Mutations in a nanobody modelled against an HMA domain-containing protein

The target was an HMA domain-containing protein from Bacteroidota, possibly a single domain of it: MKKLIIASVFLFAFQLNTKCQDTPKGTEKIEIKTSAVCGMCKERLEKEIGFTKGVRKATLNKDTKVFTIYYNPKKTNTEILKQKIAKTGYDADDVKADEKAHDKLPDCCKKGVESHD

The starting nanobody, numbered sequentially like the target, was: QVQLVESGGGLVQAGGSLRLSCAASGFTLGPAIVYWYRQAPGKEREWVAAINVVQGITEYADSVKGRFTISRDNAKNTVYLQMNSLKPEDTAVYYCYVEDDEDYWGQGTQVTVSA

Backbone model:
């Protein structure tokens, strides 16, 4: 049983190291600037992207408008993620929001509205 | 060694409640999206609910919204489906499905709702 103790300690040390470095093994991180303006934008985008194949975690900071996404690069990639944000109606870095999707957003979520709630 | 095990199924009268469990062994649910599907006799398997286990964000099929609640217990490596206000049309085998690096299906648990 002594060999199992060594393996447990090694795994624990690995987890501590990943805490300092942000990303678990098999996961990549991207930060995408969006046109999101409100808490409803945050909820809408986090739900849409959080259920995208390969996404592990997706958190939008509504104050900075930065969408931080942790994903499995074997299942998805940054271009797919940016296109999905755009098709939800929000700019994603240099990818512009789909106009029809943006027009269907509630008025409080449209570009040019001052950040609130 | 990798397993998903559903439990908590059974026979219940209409209007009753059941809680299903989906317990993972041999891997961690933490990075996964967990789905509940169901298959009634003579019908195709249909999606019921999903949870992003990391964030706790949930989705439901329209037919179960307001009656079913999916939740997680990360310490037990388990996802639950609380089914309230059960109807005879909820009768089915319920499967959990995990999407991670590989796809895993559980063996299913039978839920039978009598009139």
């Amino acid at each position: 049983m002594k060999k199992l103790i060594i393996a447990s300690v090694f795994l624990f040390a690995f987890q501590l190291n990943t805490k300092c470095q942000d990303t678990p093994k098999g996961t990549e991180k991207i930060e995408i600037k969006t046109s999101a303006v409100c808490g409803m934008c945050k909820e809408r985008l986090e739900k849409e992207i959080g259920f995208t194949k390969g996404v592990r975690k997706a958190t939008l900071n509504k104050d900075t408008k930065v969408f931080t996404i942790y994903y499995n690069p074997k299942k998805t990639n940054t271009e797919i993620l940016k296109q999905k944000i755009a098709k939800t109606g929000y700019d994603a870095d240099d990818v512009k929001a789909d106009e029809k999707a943006h027009d269907k957003l509630p008025d409080c979520c449209k570009k040019g509205v001052e950040s609130h709630d | 060694q990798v397993q998903l095990v559903e439990s908590g199924g059974g026979l219940v009268q209409a209007g009753g409640s059941l809680r299903l469990s989906c317990a993972a062994s041999g891997f961690t649910l933490g990075p996964a999206i967990v789905y509940w599907y169901r298959q009634a006799p003579g019908k195709e398997r249909e999606w019921v609910a999903a949870i992003n286990v990391v964030q706790g964000i949930t989705e439901y099929a329209d037919s179960v919204k307001g009656r079913f609640t999916i939740s997680r217990d990360n310490a037990k490596n388990t996802v639950y489906l609380q089914m309230n206000s059960l109807k005879p049309e909820d009768t089915a085998v319920y499967y959990c499905y995990v999407e991670d690096d590989e796809d895993y299906w559980g063996q299913g648990t039978q839920v039978t709702v009598s009139a």

All structures and outcomes below were predicted by computation, and none was tested in the laboratory.

The first trial combined P31S in CDR1 with I57R in CDR2. Binder Pro31 had lain against target Arg56 and hydrogen-bonded to it through the backbone, while binder Ile57 had rested on target Glu46, Lys47 and Phe51. The predicted effect was negative, and the starting design remained the baseline. The variant could not be placed reliably on the target, and neither mutation could be blamed alone.

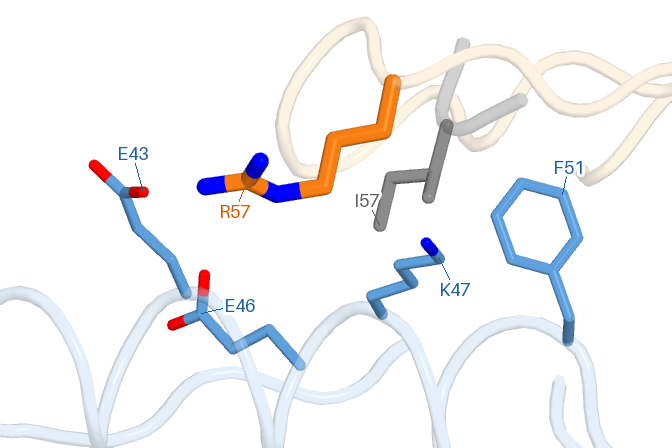
I57R beside target Glu46, Lys47 and Phe51, with the old side chain gray, the new one orange and target residues blue. Throughout, dashed lines are the polar contacts of just the one model drawn; the discussion ignores those that don't recur across predictions.

I33Q replaced a CDR1 isoleucine that lay against target Phe51. Its predicted effect was neutral, so it was not kept. The glutamine still touched Phe51 and hydrogen-bonded to the target backbone at Gly50, Thr52 and Val55, while binder Asp103 gained a salt bridge to target Lys53. These bonds may only have repaid the cost of stripping water from a polar amide.

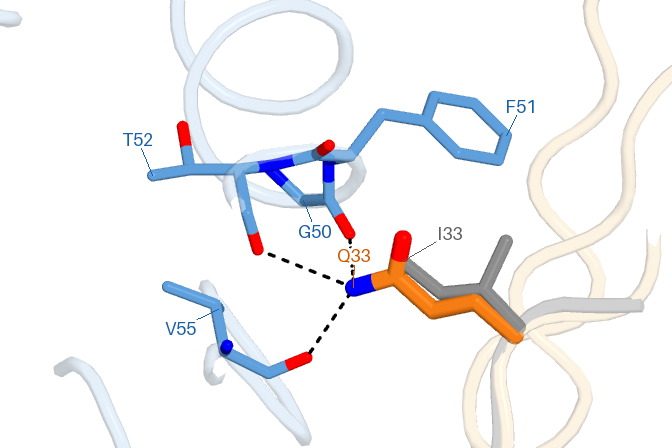
I33Q with target Gly50, Phe51, Thr52 and Val55.

N52S shortened a CDR2 asparagine that hydrogen-bonded to the backbone of target Gly50 and leaned on Phe51. The predicted effect was negative, leaving the baseline unchanged. No dependable binding pose emerged. Serine can also donate a hydrogen bond, but may have been too short to reach the same partner.

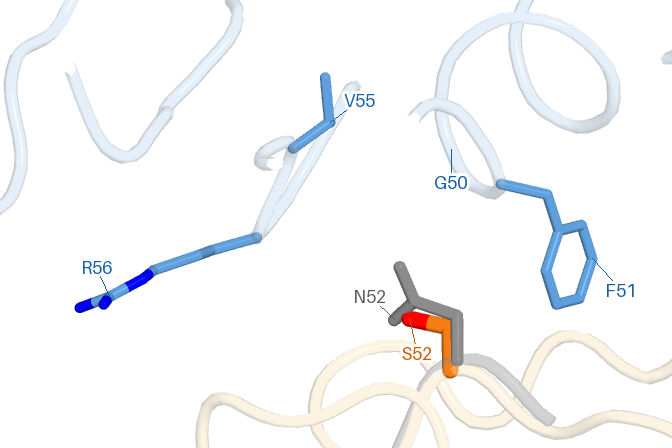
N52S near target Gly50 and Phe51.

P31Y and E59D were tried together. Binder Pro31 had contacted target Arg56, and Glu59 in CDR2 had touched target Phe51 and formed a salt bridge with Lys47. The pair had a positive predicted effect and entered the baseline. Tyr31 lay against target Pro24 as well as Arg56, Asp59 preserved the glutamate's contacts, and binder Asp101 gained a backbone hydrogen bond to target Lys75. The broad tyrosine ring plausibly helped, although this trial did not separate the two mutations.

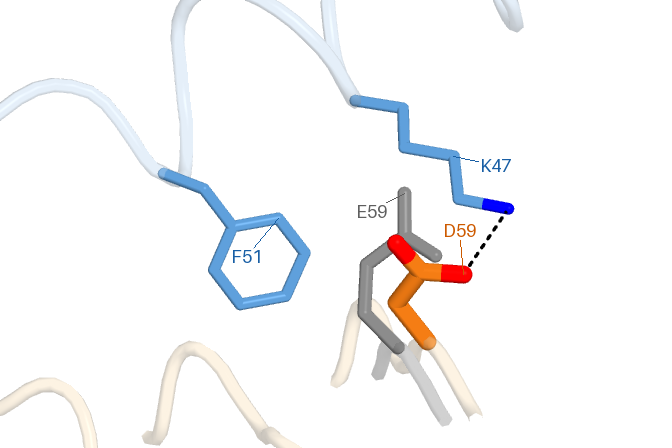
E59D with target Lys47 and Phe51.

I57P altered the binder isoleucine resting on target Glu46, Lys47 and Phe51. The predicted effect was strongly negative, and isoleucine stayed. The model found no convincing complex. Proline lacks a backbone NH and restricts the chain, so it may have distorted this part of CDR2.

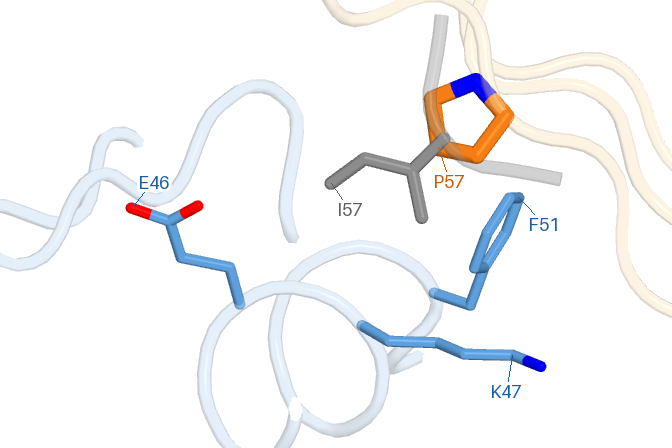
I57P beside target Glu46, Lys47 and Phe51.

The next trial paired Y31L with Q55K. Binder Tyr31 had covered target Pro24 and Arg56, while Gln55 in CDR2 had touched target Lys57 and Ala58 and hydrogen-bonded to the latter's backbone. Together they had a strongly negative predicted effect and were discarded. The binding pose was uncertain. Losing the ring, placing a positive charge beside target Lys57, or both could have been responsible.

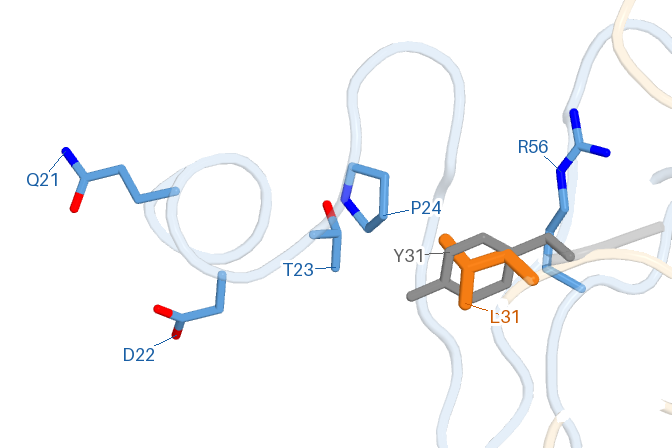
Y31L near target Asp22, Thr23, Pro24 and Arg56.

Q55M changed the same binder glutamine next to target Lys57 and Ala58. The predicted effect was positive, and Met55 joined the baseline. Methionine gave up the hydrogen bond but spread across target Glu46, Gly50, Lys57 and Ala58. Binder Ile57 shifted from target Glu46 and Lys47 toward Gly50, and binder Glu99 lost its salt bridge to target Lys53. A flexible nonpolar chain probably suited this patch, where small residues adjoin the carbon stems of charged ones.

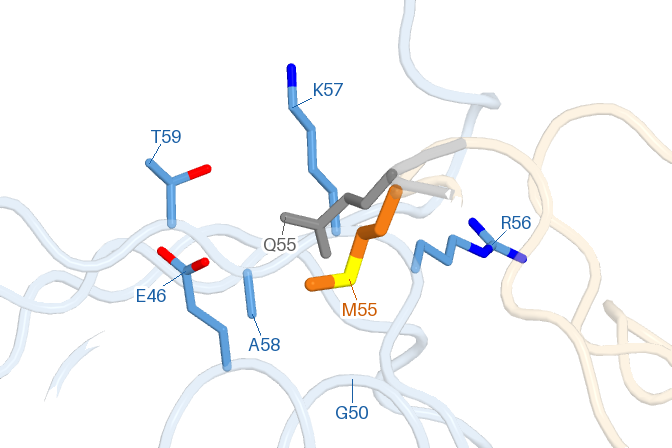
Q55M among target Glu46, Gly50, Lys57 and Ala58.

I33Q was then repeated on a binder now carrying Tyr31, Met55 and Asp59, again replacing the isoleucine on target Phe51. Here its predicted effect was positive, and it was carried forward. Gln33 made the same hydrogen bonds to the backbone of target Gly50, Thr52 and Val55 and still touched Phe51, while binder Glu99 gained a salt bridge to target Lys75. The glutamine's own contacts did not explain the difference from its earlier trial, but the intervening mutations may have seated it more favorably.

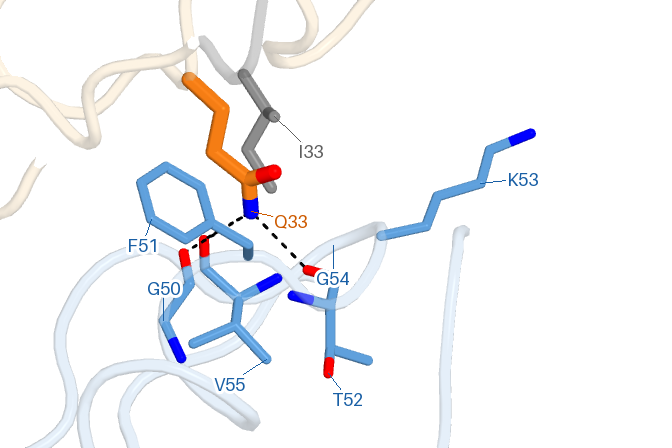
I33Q with target Gly50, Phe51, Thr52 and Val55.

Y31V was combined with I51F. Binder Tyr31 by now spanned target Asp22, Thr23, Pro24 and Arg56 and hydrogen-bonded to the Asp22 backbone, whereas Ile51 in CDR2 only grazed target Phe51. The predicted effect was strongly negative, and neither was kept. Val31 scarcely reached target Arg56, and the binder's new phenylalanine stayed marginal to the interface. Binder Gln33 and Ile57 also lost contact with target Phe51 and Gly50, respectively, although some contacts formed elsewhere. Removing the tyrosine was a likely cause, but the bulkier residue at 51 could also have disturbed CDR2.

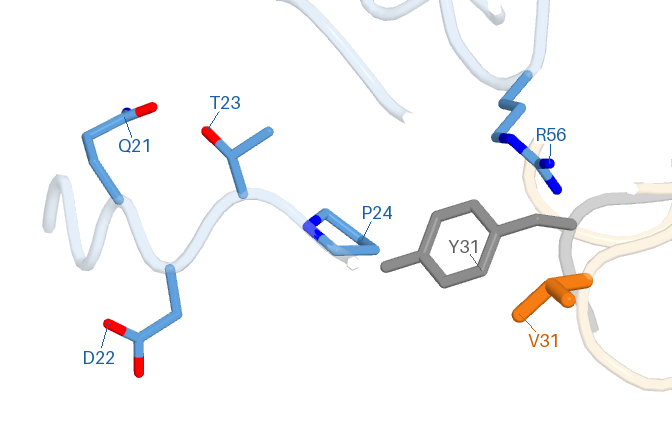
Y31V near target Asp22, Thr23, Pro24 and Arg56.

D59L removed the binder aspartate that paired with target Lys47 and touched Phe51. The predicted effect was neutral, and Asp59 was retained. Leucine contacted both residues without a salt bridge, and the backbone of binder Thr58 hydrogen-bonded to target Lys47. The charge pair therefore appeared replaceable.

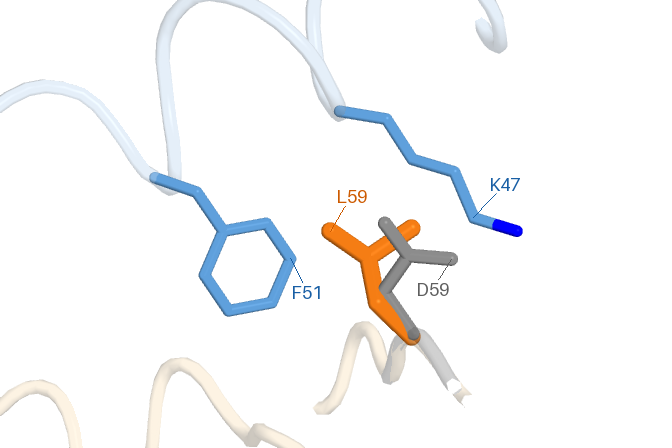
D59L with target Lys47 and Phe51.

D100L changed a CDR3 aspartate whose only contact at this stage was a backbone hydrogen bond to target Lys75. With a positive predicted effect, it became part of the baseline. Leucine kept that bond and settled against target Arg56. That arginine also gained backbone hydrogen bonds from binder Tyr31 and Glu99 and a salt bridge with Glu99. Nonpolar cover may have held its long side chain where these polar partners could engage it.

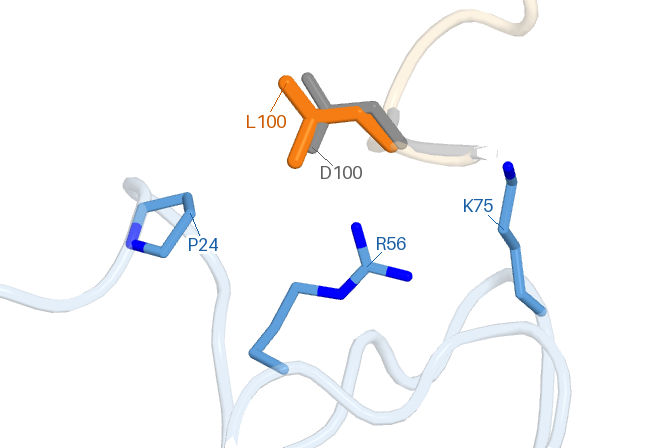
D100L with target Pro24, Arg56 and Lys75.

Y31D replaced the binder tyrosine, which now lay across target Asp22, Thr23, Pro24, Arg56 and Lys57 and hydrogen-bonded to Arg56 through its backbone. The predicted effect was strongly negative, so Tyr31 remained. Aspartate touched only Arg56, and binder Glu99 lost its backbone bond to that residue. The short side chain apparently could not cover the neighboring target loop.

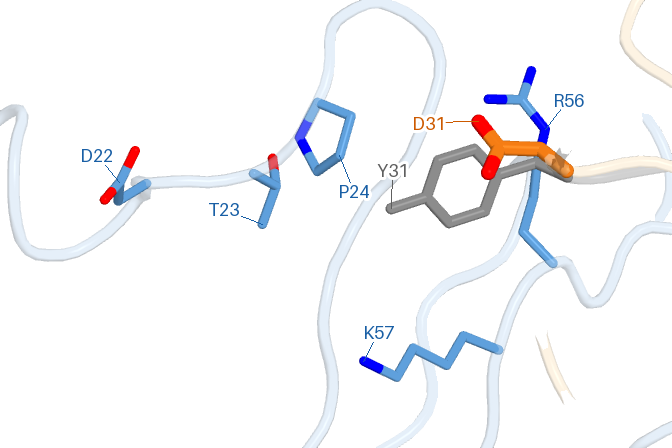
Y31D beside target Asp22, Thr23, Pro24, Arg56 and Lys57.

I57Y enlarged the binder residue lying on target Gly50 and Phe51. This had a neutral predicted effect and was not adopted. Tyrosine contacted target Glu46, Lys47 and Phe51 and hydrogen-bonded to Glu46, while the backbone of binder Thr58 bonded to target Lys47. The site evidently had room for a ring, but the added contacts brought no clear advantage.

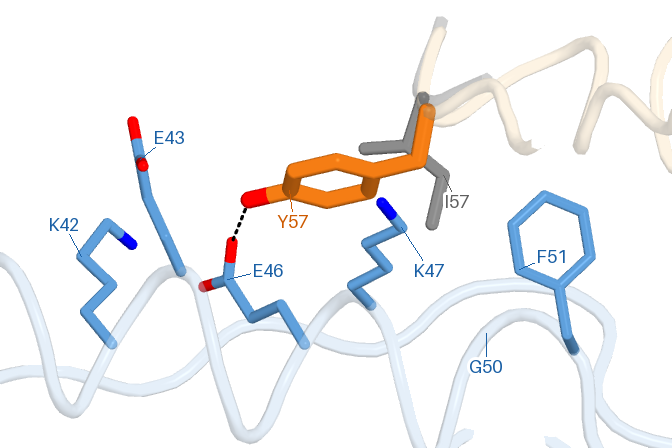
I57Y with target Glu46, Lys47, Gly50 and Phe51.

T58F altered a CDR2 threonine that only brushed target Lys47 and Phe51. The predicted effect was neutral, and the baseline stood. Phenylalanine was equally peripheral, and binder Asp59 lost contact with target Phe51. This side chain probably pointed away from the interface.

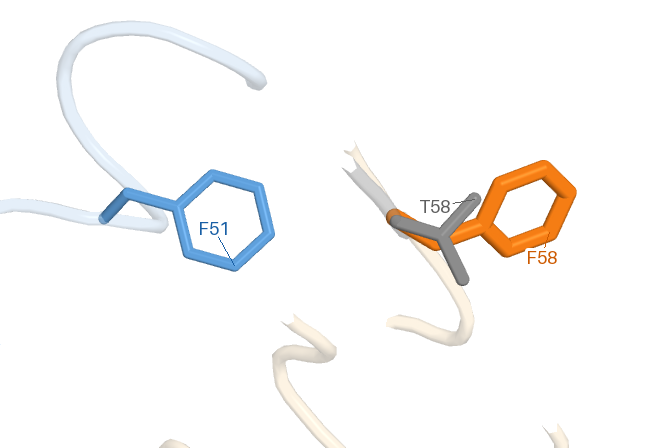
T58F near target Phe51.

V54A trimmed a CDR2 valine that rested on target Lys57. The predicted effect was again neutral, and valine was kept. Alanine hardly reached target Arg56 or Lys57, suggesting that the original contact had contributed little.

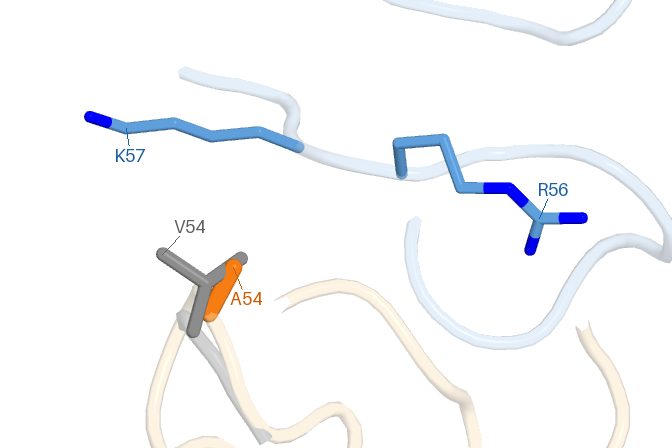
V54A near target Arg56 and Lys57.

Y31E put a longer acid in place of the binder tyrosine spanning target Asp22 to Pro24, Arg56 and Lys57. Its predicted effect was strongly negative, and it was dropped. Glutamate formed a salt bridge with Arg56 but left the loop uncovered, and binder Glu99 lost both its bonds to that arginine. Despite new polar contacts from binder Asn52 and Asp103, a charge pair seemed a poor substitute for the ring's broad surface.

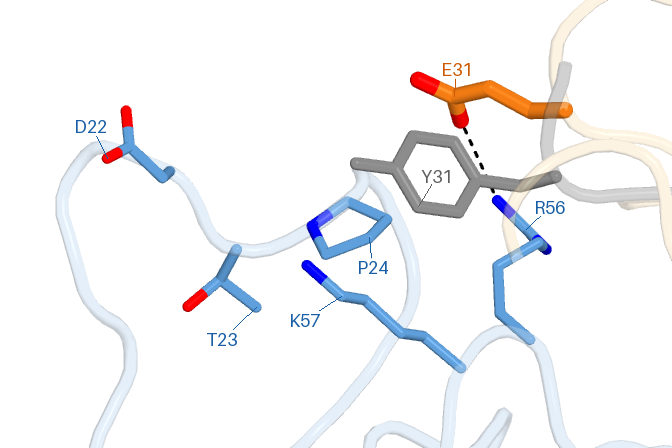
Y31E beside target Asp22, Thr23, Pro24, Arg56 and Lys57.

E99Y replaced a CDR3 glutamate that formed salt bridges with target Arg56 and Lys75, touched Lys53, and hydrogen-bonded to Gly54 and Arg56. The predicted effect was negative, and Glu99 stayed. Tyrosine lay on target Lys53 and Gly54 and kept the bond to the Gly54 backbone, but both salt bridges vanished. Binder Tyr31 also lost its hydrogen bond to target Arg56, and Leu100 no longer touched that residue. This basic patch probably favored an acid.

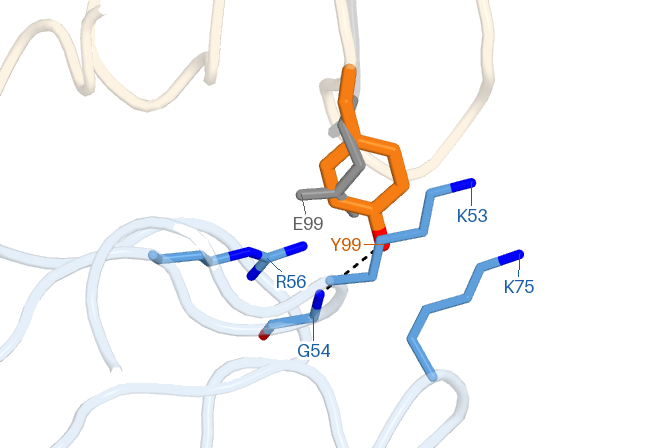
E99Y among target Lys53, Gly54, Arg56 and Lys75.

M55Y exchanged the binder methionine lying across target Glu46, Gly50, Lys57 and Ala58. A strongly negative predicted effect left Met55 in place. The variant had no trustworthy pose, perhaps because a rigid ring could not fit where flexible glutamine and methionine had.

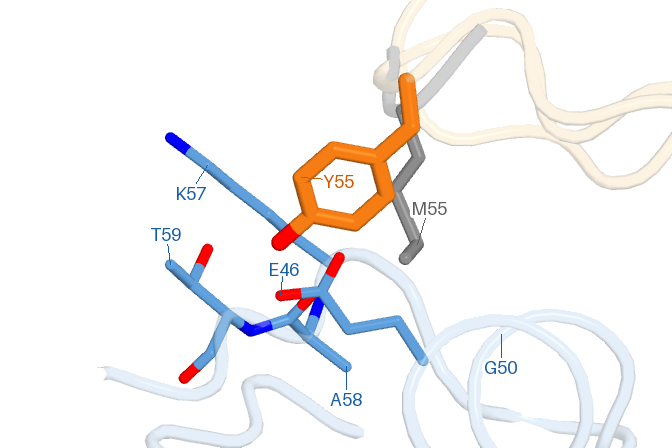
M55Y in a superposition with target Glu46, Gly50, Lys57 and Ala58.

A32F enlarged a CDR1 alanine that made only glancing contact with target Arg56. The predicted effect was strongly negative, and alanine was retained. Phenylalanine reached target Pro24 and Arg56, but binder Tyr31 lost its hydrogen bond to Arg56, and Leu100 lost its contacts with target Arg56 and Lys75. The ring probably crowded out better-placed neighbors.

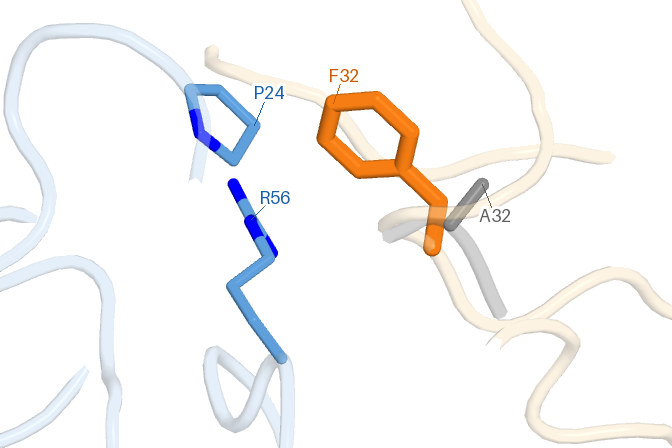
A32F in a superposition with target Pro24 and Arg56.

The best design carried P31Y, I33Q, Q55M, E59D and D100L. It was predicted to be far better than the start, and its interface was modelled with confidence. Its sequence was: QVQLVESGGGLVQAGGSLRLSCAASGFTLGYAQVYWYRQAPGKEREWVAAINVVMGITDYADSVKGRFTISRDNAKNTVYLQMNSLKPEDTAVYYCYVELDEDYWGQGTQVTVSA

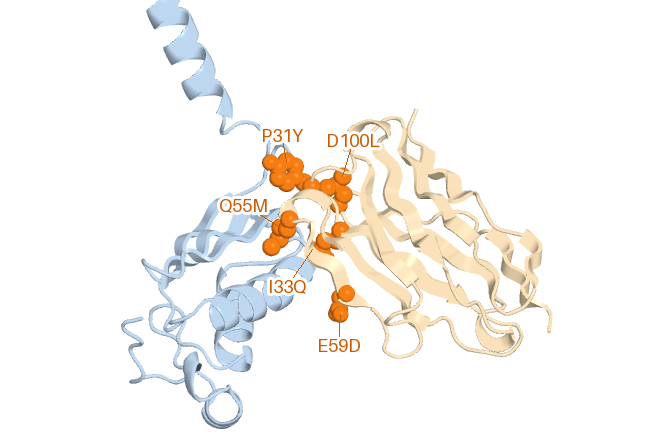
The final complex, with the target pale blue, the binder pale orange and the side chains that differ from the start as orange spheres.

Overall, the predictions favored a binder that surrounded target Arg56 with complementary side chains: tyrosine at 31 extending over target Asp22 to Pro24, nonpolar leucine at 100, and glutamate at 99 bridging to both Arg56 and target Lys75. Around target Gly50 and Phe51, they favored amides at binder positions 33 and 52 that bonded to the target backbone, with the benefit of Gln33 depending on its background, and a flexible nonpolar methionine at 55.

Binder positions 54, 57, 58 and 59 tolerated some change without predicted gain. The predictions disfavored replacing Tyr31 with an acid, shortening Asn52 to serine, placing proline at 57, and introducing aromatic rings at 32, 55 or 99. Smaller uncharged residues at 31, lysine at 55, arginine at 57 and phenylalanine at 51 also fared poorly, but were tried only in pairs.